# Mutational analysis of a nanobody against an archaeal dephospho-CoA kinase

The surface covered by the binder consisted of several helices, a neighboring strand and a loop of the GTP-dependent dephospho-CoA kinase from Candidatus Bathyarchaeota archaeon, whose sequence here may represent a single domain. The binder was a 112-residue nanobody. All structures and binding outcomes below came from computation, and none from experiment.

Target sequence: MKIIYAITPELRKTLKTPFGILLCGTFPESMKKFATIVEERKPPKIVTVGDTVTRNLHRHGISPQLSITDNRSMRKPIRPTIYPVDKIVKVKNPQGTITEEAAKAVHEAILKSEKVQIRVDGEEDLLTIIAVLNSPEKTLVVYGQPYEGMVVVEVTAEKKAEASRILEAMKVRKPK

Starting nanobody: EVQLVESGGGLVQAGGSLRLSCVASGIISRFSLMAWYRQPPGNERDWVATIFVTTPLYADSVKGRFTVSRDNAKNTLYLQMNSLEPEDTATYYCWDNINDIWGQGTLVTVSS

In silico complex, binder last:
């Protein structure tokens, strides 16, 4: 693990705004809206970030090509859910950071055609930025917005540029 | 807008080496994923190597023989190709992920 990107307090405040379309409502309501988006947009890939959205998609018969989980729900550990994936990769990604180890795992998983689960020791939410940056255009990256619903990010050139600017604003730390 | 121009292709004997360069006409984000692809004559374009920040990935067919690198100060992506084989004969293309742009390609011919 060579380089660590760390969020600043100012950037964390900015990132509380949904990065994509917020689908509000109960789980059944948001999943119905999401299924419509999938049918209309026919994304080449679906990426989930977070345990709840990953479980919700699987329960509705939608198997993401990449799921990024930390085995926690509402900051409590949960038992790992076994999903039908081709590969499970474990990475360290401390709270408030993006590690090169985690970024590499996301990069590799997106490039391959296999279904991958990345299990994060730490916090997975900032890896949404890496997923958007490295995914093919029209990919849907889905994450939970606490207390509000589910956010759907359609990957576009504009979103990739935005993700790049977020990374530029983060602090760079080298491990010892 | 931003254009990519590959160079360094040519004719080389099997076992030889070449270094390809891809120069961007403008600034490409250091966080853009950049890649090399190749198109053998009469075939589809195949992935060769990708680099994200400092992390490279390689197709199995070139691993250990090819090295991708980039110099952000020069807006240049490189592909060092060693131990070349006739099956490496192709037009090599550079690609920038964020802008979704390709270069025009540089031809590499490896003779036996």
């Amino acid at each position: 693990m060579k380089i660590i990107y760390a969020i600043t307090p100012e950037l964390r405040k900015t990132l509380k705004t949904p990065f994509g379309i917020l689908l509000c409502g109960t789980f059944p309501e948001s999943m119905k809206k999401f299924a419509t988006i999938v049918e209309e947009r026919k994304p080449p890939k679906i990426v989930t970030v977070g345990d709840t959205v990953t479980r919700n998609l699987h329960r509705h018969g939608i198997s993401p090509q990449l799921s990024i989980t930390d085995n926690r729900s509402m900051r409590k550990p949960i038992r790992p859910t076994i999903y039908p994936v081709d590969k499970i990769v474990k990475v360290k990604n401390p709270q408030g950071t993006i590690t090169e180890e985690a970024a590499k795992a996301v990069h590799e998983a997106i490039l391959k055609s296999e279904k991958v689960q990345i299990r994060v020791d730490g916090e997975e939410d900032l890896l949404t930025i890496i997923a958007v940056l490295n995914s093919p255009e029209k990919t849907l990256v889905v994450y939970g917005q606490p207390y509000e619903g589910m956010v759907v990010v359609e990957v576009t050139a504009e979103k990739k540029a935005e993700a790049s600017r977020i990374l530029e604003a983060m602090k760079v730390r080298k491990p010892k | 807008e931003v254009q990519l121009v590959e160079s360094g292709g040519g004719l080389v004997q099997a076992g030889g080496s070449l270094r390809l360069s891809c120069v961007a006409s403008g600034i490409i984000s250091r966080f853009s994923l950049m890649a090399w692809y190749r198109q053998p004559p009469g075939n589809e374009r195949d992935w060769v190597a990708t680099i994200f920040v400092t992390t490279p990935l390689y197709a199995d067919s070139v691993k250990g023989r090819f090295t991708v690198s980039r110099d952000n100060a020069k807006n240049t992506l490189y592909l060092q190709m060693n131990s070349l084989e006739p099956e490496d004969t192709a037009t090599y293309y550079c690609w920038d992920n964020i802008n979704d742009i390709w270069g025009q390609g540089t031809l590499v011919t490896v003779s036996s």

Residues were numbered sequentially along each chain, not by an antibody scheme. At the outset, the nanobody's CDR1 lay over target Tyr5 and the helix bearing Glu168, CDR2 gathered around target His107, and CDR3 reached target Leu133 and Lys160. Each candidate was made by mutating the best nanobody so far, termed the reference, and was compared with it.

## 1. Position 29 in CDR1

Ser29→Asn made predicted binding much weaker. The serine had hydrogen-bonded to target Ser164, whereas the candidate could not be placed reliably on the target. In this starting background, the longer amide may have been unable to reproduce that bond.

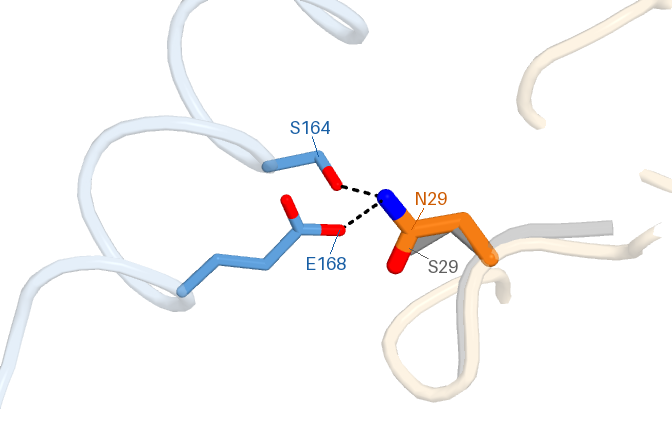
Ser29→Asn near target Ser164 and Glu168, with the old side chain in gray, the new one in orange and target residues in blue. Dashes in these pictures mark polar contacts in a single prediction; the description keeps to bonds found in a majority of the models.

## 2. Positions 57, 98 and 100 in CDR2 and CDR3

Leu57→Phe/Ile98→Gln/Asp100→Glu was predicted to be very harmful. Leu57 had rested against target His107 and Glu108, Ile98 against target Leu133, Lys160 and Ala161, and Asp100 near the similarly charged target Glu137. No dependable binding mode emerged. A polar glutamine in a largely nonpolar contact was one possible cause, but the three effects could not be separated.

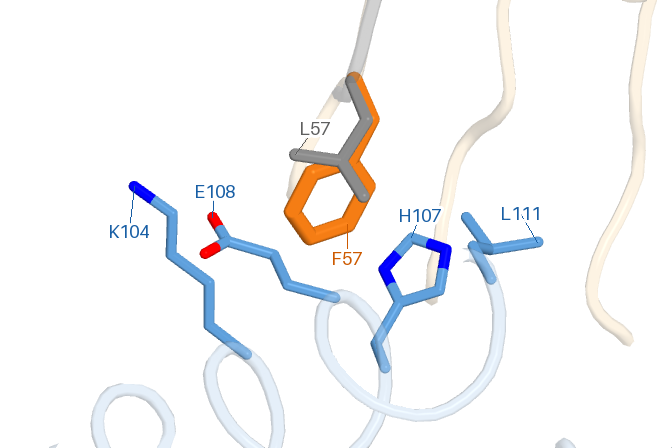
Leu57→Phe, overlaid on the earlier design's pose, with target Lys104, His107, Glu108 and Leu111.

## 3. Positions 33 and 54 in CDR1 and CDR2

With Leu33→Pro/Thr54→Pro, the nanobody was more likely to bind, by the model, and this candidate became the reference. Position 33 exchanged contacts with target His107 and Asn134 for one with Leu133. Position 54, which had only grazed target Glu100, now lay against target Ile4.

Elsewhere, binder Thr50 gained a hydrogen bond to target His107, while binder Phe31 and Trp47 reached target Val172 and His107, respectively. The Ser29 hydrogen bond and some nonpolar contacts of binder Thr50 and Phe52 were lost. Rigid, nonpolar proline rings may have reseated the loops, although neither could be credited alone.

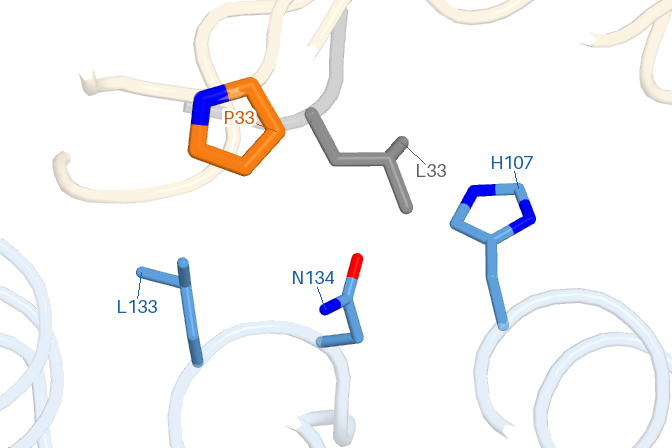
Leu33→Pro with target His107, Leu133 and Asn134.

## 4. Position 100 in CDR3

The predicted effect of Asp100→Glu was positive, and the mutation was carried forward. The aspartate had merely sat near the negative charge of target Glu137. The glutamate remained close to that charge, but also leaned on Glu137, hydrogen-bonded to its backbone and formed a salt bridge with target Lys160. The extra methylene probably supplied the necessary reach, outweighing the loss of the new Phe31 and Trp47 contacts and of a hydrogen bond from binder Asn97 to Lys160.

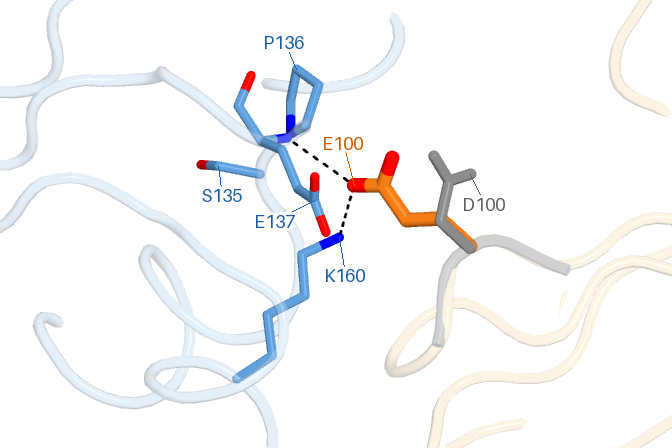
Binder Asp100→Glu with target Ser135, Pro136, Glu137 and Lys160.

## 5. Positions 30, 33 and 54 in CDR1 and CDR2

Arg30→Glu/Pro33→Ala/Pro54→Lys left the nanobody far less likely to bind, by the model. Arg30, initially salt-bridged to target Glu168, had no regular partner in the reference, while the prolines touched target Leu133 and Ile4. The candidate found no reliable orientation. Losing the rings, placing lysine beside a hydrophobic residue or reversing the charge at position 30 could each have contributed.

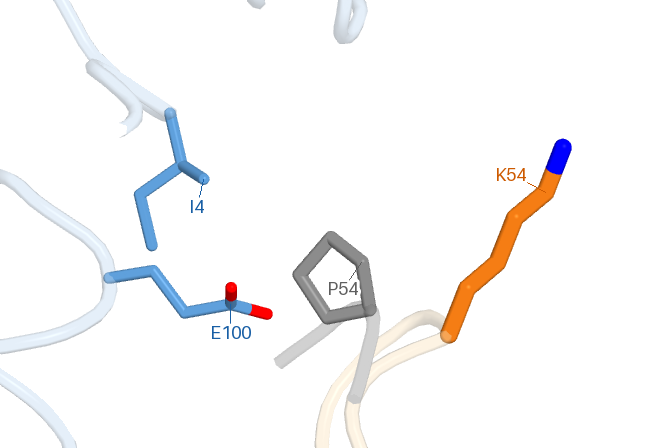
Pro54→Lys, overlaid on the earlier design's pose, with target Ile4 and Glu100.

## 6. Positions 33 and 98 in CDR1 and CDR3

Predicted binding was far weaker after Pro33→Leu/Ile98→Gln, and the complex was too uncertain to describe. Both original residues had touched target Leu133, so the pair may have disturbed one hydrophobic contact from two sides.

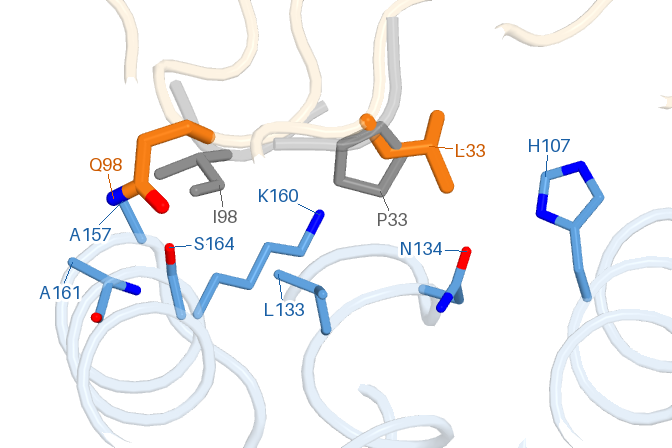
Pro33→Leu/Ile98→Gln, overlaid on the earlier design's pose, with target residues including His107, Leu133 and Lys160.

## 7. Positions 50, 52 and 97 in CDR2 and CDR3

Thr50→Ser/Phe52→His/Asn97→Gln had a strongly negative predicted effect. Thr50 had hydrogen-bonded to target His107, Phe52 had covered target Ala103, His107 and Asn134, and Asn97 had bonded to the backbone of target Leu133. The candidate had no trustworthy placement. Although conservative, these mutations removed a methyl group, made a ring more polar and lengthened an amide, any of which might have spoiled a close fit.

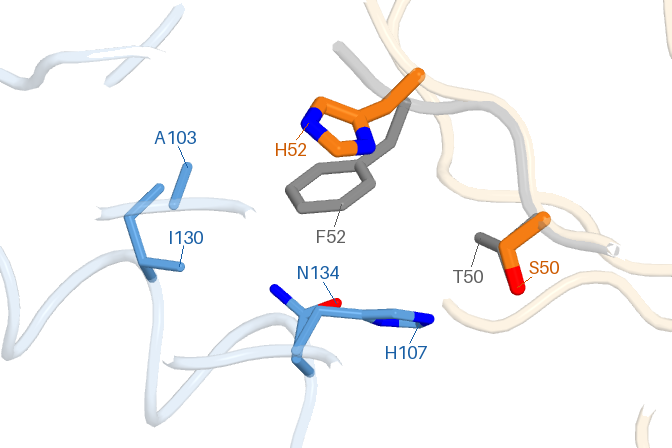
Thr50→Ser/Phe52→His, overlaid on the earlier design's pose, with target Ala103, His107, Ile130 and Asn134.

## 8. Positions 30 and 98 in CDR1 and CDR3

Arg30→Gln/Ile98→Ser was predicted to be severely harmful, with no convincing complex. A small, polar serine would be expected to leave uncovered the patch on target Leu133, Lys160 and Ala161 that isoleucine had filled. The loss of arginine's charge could also have mattered.

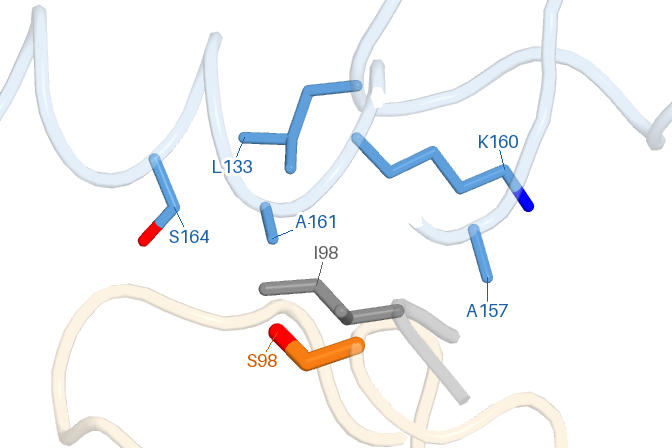
Ile98→Ser, overlaid on the earlier design's pose, with target Leu133, Ala157, Lys160, Ala161 and Ser164.

## 9. Position 30 in CDR1

Arg30→Leu weakened predicted binding. Neither side chain touched the target consistently, so direct contacts did not explain the result. Further away, binder Trp47 regained target His107, but Phe52 lost target Ala103 and Thr55 lost a backbone hydrogen bond with target Lys104.

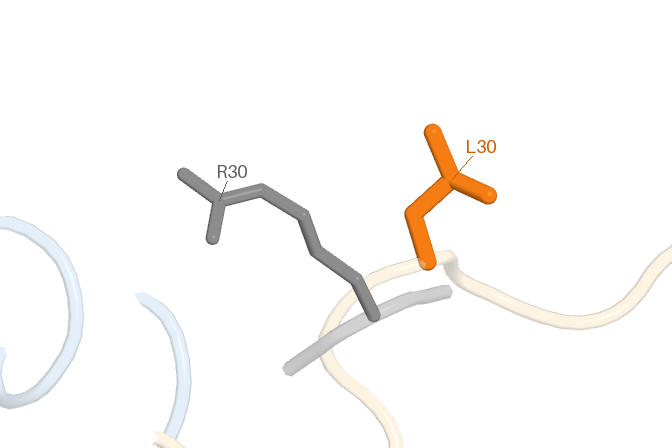
Arg30→Leu, with the old binder overlaid on the new pose and no target residue near enough to draw.

## 10. Position 50 in CDR2

By the model, Thr50→Ser made the nanobody much less likely to bind. Serine still touched target His107 but no longer hydrogen-bonded to it, suggesting that threonine's methyl group had helped orient the hydroxyl. The same Phe52 and Thr55 contacts were lost as in the previous candidate. Restored hydrogen bonds from binder Ser29 to target Ser164 and from binder Asn97 to target Lys160 did not compensate.

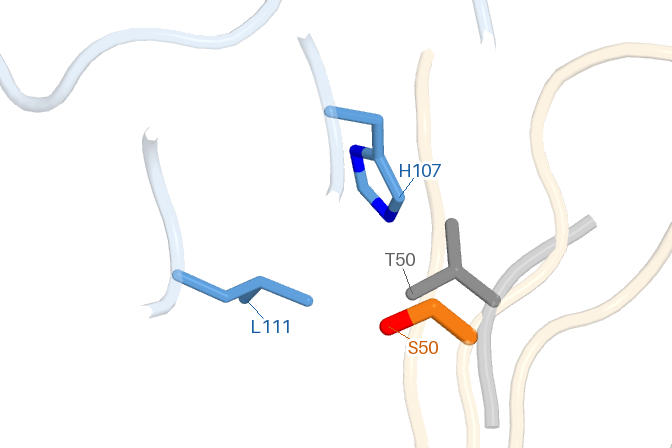
Thr50→Ser with target His107 and Leu111.

## 11. Position 57 in CDR2

Leu57→Phe was predicted to be helpful and entered the reference. Leucine had lain on target Lys104, His107 and Glu108; phenylalanine kept the first two and exchanged Glu108 for Ala103. Its broad ring probably suited the flat histidine and the hydrocarbon stem of the lysine.

Binder Phe31 and Trp47 recovered their contacts with target Val172 and His107. Binder Phe52 shifted from target Ala103 and Asn134 toward Tyr5, and Val53 left target Ile4. With two mutations from candidate 2 now favorable individually, albeit in later backgrounds, Ile98→Gln became the likeliest cause of that earlier decline.

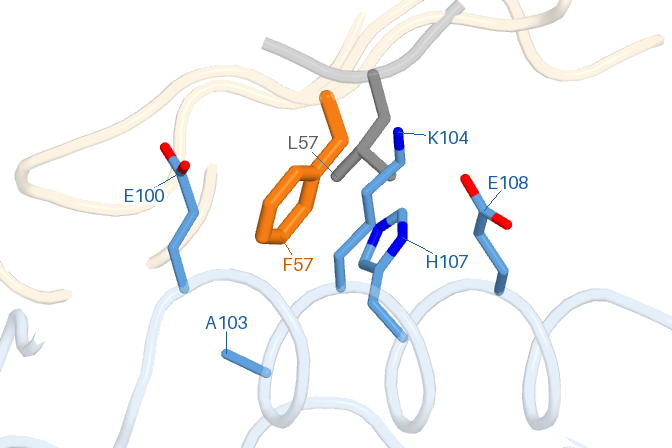
Leu57→Phe with target Glu100, Ala103, Lys104, His107 and Glu108.

## 12. Positions 54, 57 and 98 in CDR2 and CDR3

Pro54→Val/Phe57→Leu/Ile98→Leu produced a large fall in predicted binding. Pro54 had nestled against target Ile4, Tyr5 and Pro175, Phe57 against the His107 helix, and Ile98 against target Leu133, Lys160 and Ala161. The candidate could not be positioned with confidence. Since every replacement was nonpolar, shape or rigidity apparently mattered at one or more of these sites.

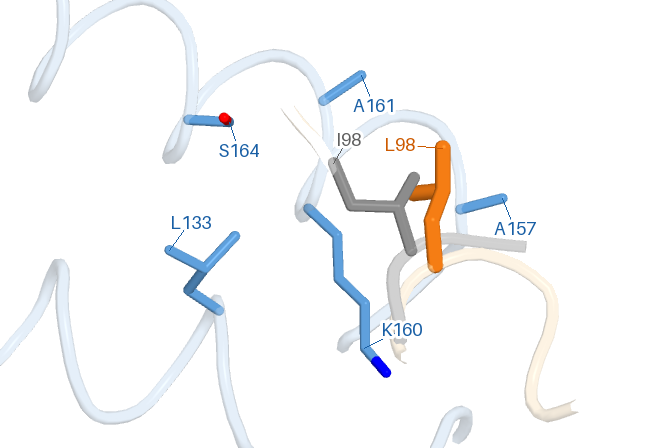
Ile98→Leu with target Leu133, Ala157, Lys160, Ala161 and Ser164.

## 13. Position 30 in CDR1

The predicted effect of Arg30→Glu alone was sharply negative, and no reliable complex was obtained. The arginine had no persistent contact to lose. Longer-range attraction to target Glu168 was one possible explanation, consistent with neutral leucine having cost less than acidic glutamate.

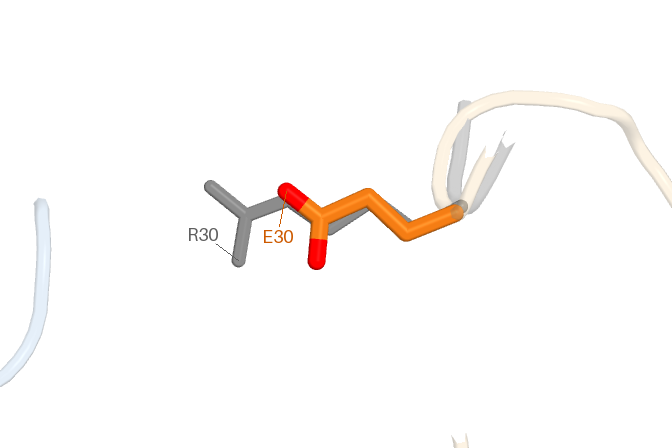
Arg30→Glu, with no target residue near enough to draw.

## 14. Positions 29, 56 and 99 across the three CDRs

Ser29→Asn/Pro56→Ala/Asn99→Arg gave stronger predicted binding, and all three mutations were retained. Position 29 only brushed target Ser164 and Glu168 before and after, positions 56 and 99 had no lasting contacts, and binder Phe52 lost target Tyr5. The contacts thus did not account for the gain, and no single mutation could be credited. Asparagine may have been tolerated here, unlike in candidate 1, because the serine's hydrogen bond had already gone.

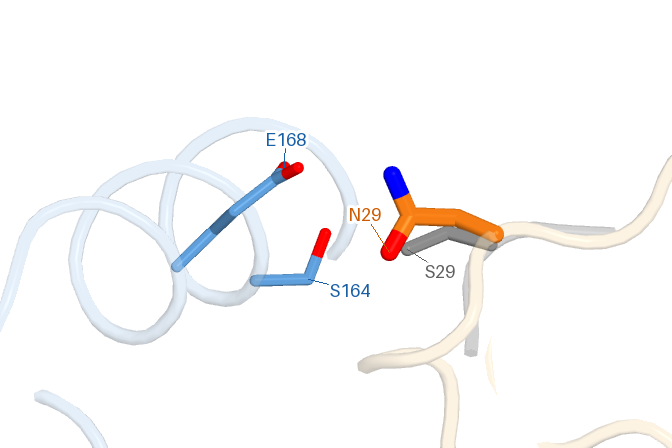
Ser29→Asn with target Ser164 and Glu168.

## 15. Position 29 in CDR1

Asn29→Arg was predicted to be harmless but brought no clear gain, so the reference was kept. The faint contacts with target Ser164 and Glu168 disappeared, and arginine formed no stable salt bridge, suggesting that this position had become peripheral.

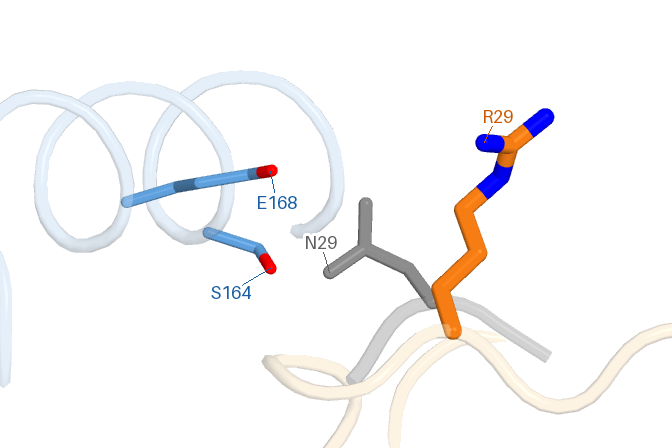
Asn29→Arg with target Ser164 and Glu168.

## The final design and the preferences of the target

Candidate 14 was the best overall, with a confidently modelled interface and much stronger predicted binding than the starting nanobody. It carried Ser29→Asn/Leu33→Pro/Thr54→Pro/Pro56→Ala/Leu57→Phe/Asn99→Arg/Asp100→Glu.

Final nanobody: EVQLVESGGGLVQAGGSLRLSCVASGIINRFSPMAWYRQPPGNERDWVATIFVPTAFYADSVKGRFTVSRDNAKNTLYLQMNSLEPEDTATYYCWDNIREIWGQGTLVTVSS

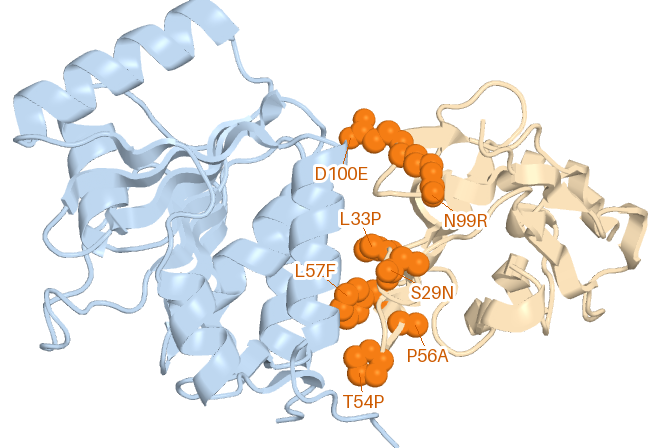
The final complex, with the target in pale blue, the binder in pale orange and side chains differing from the start as orange spheres.

The predictions favored close-fitting nonpolar side chains over three patches. Around target His107, these were the binder's aromatic Phe57 and framework Trp47. Target Leu133 was enclosed by binder Pro33, Phe52 and Ile98, while target Tyr5 and Val172 were covered by binder Phe31 and Pro54. Single mutations supported phenylalanine at position 57; the other choices rested on modelled contacts or combined mutations.

Polar groups were favored where their geometry matched a partner: threonine at position 50 for target His107, and glutamate at position 100 for target Lys160 and the Glu137 backbone. Binder Asn97 also maintained its bond to the backbone of target Leu133.

The predictions argued against serine at position 50 and against replacing Arg30, especially with an acid, even though that arginine ended near the like charge of target Lys174. Replacing Ile98 or the prolines at positions 33 and 54 also appeared best avoided, although those changes were only ever examined alongside others.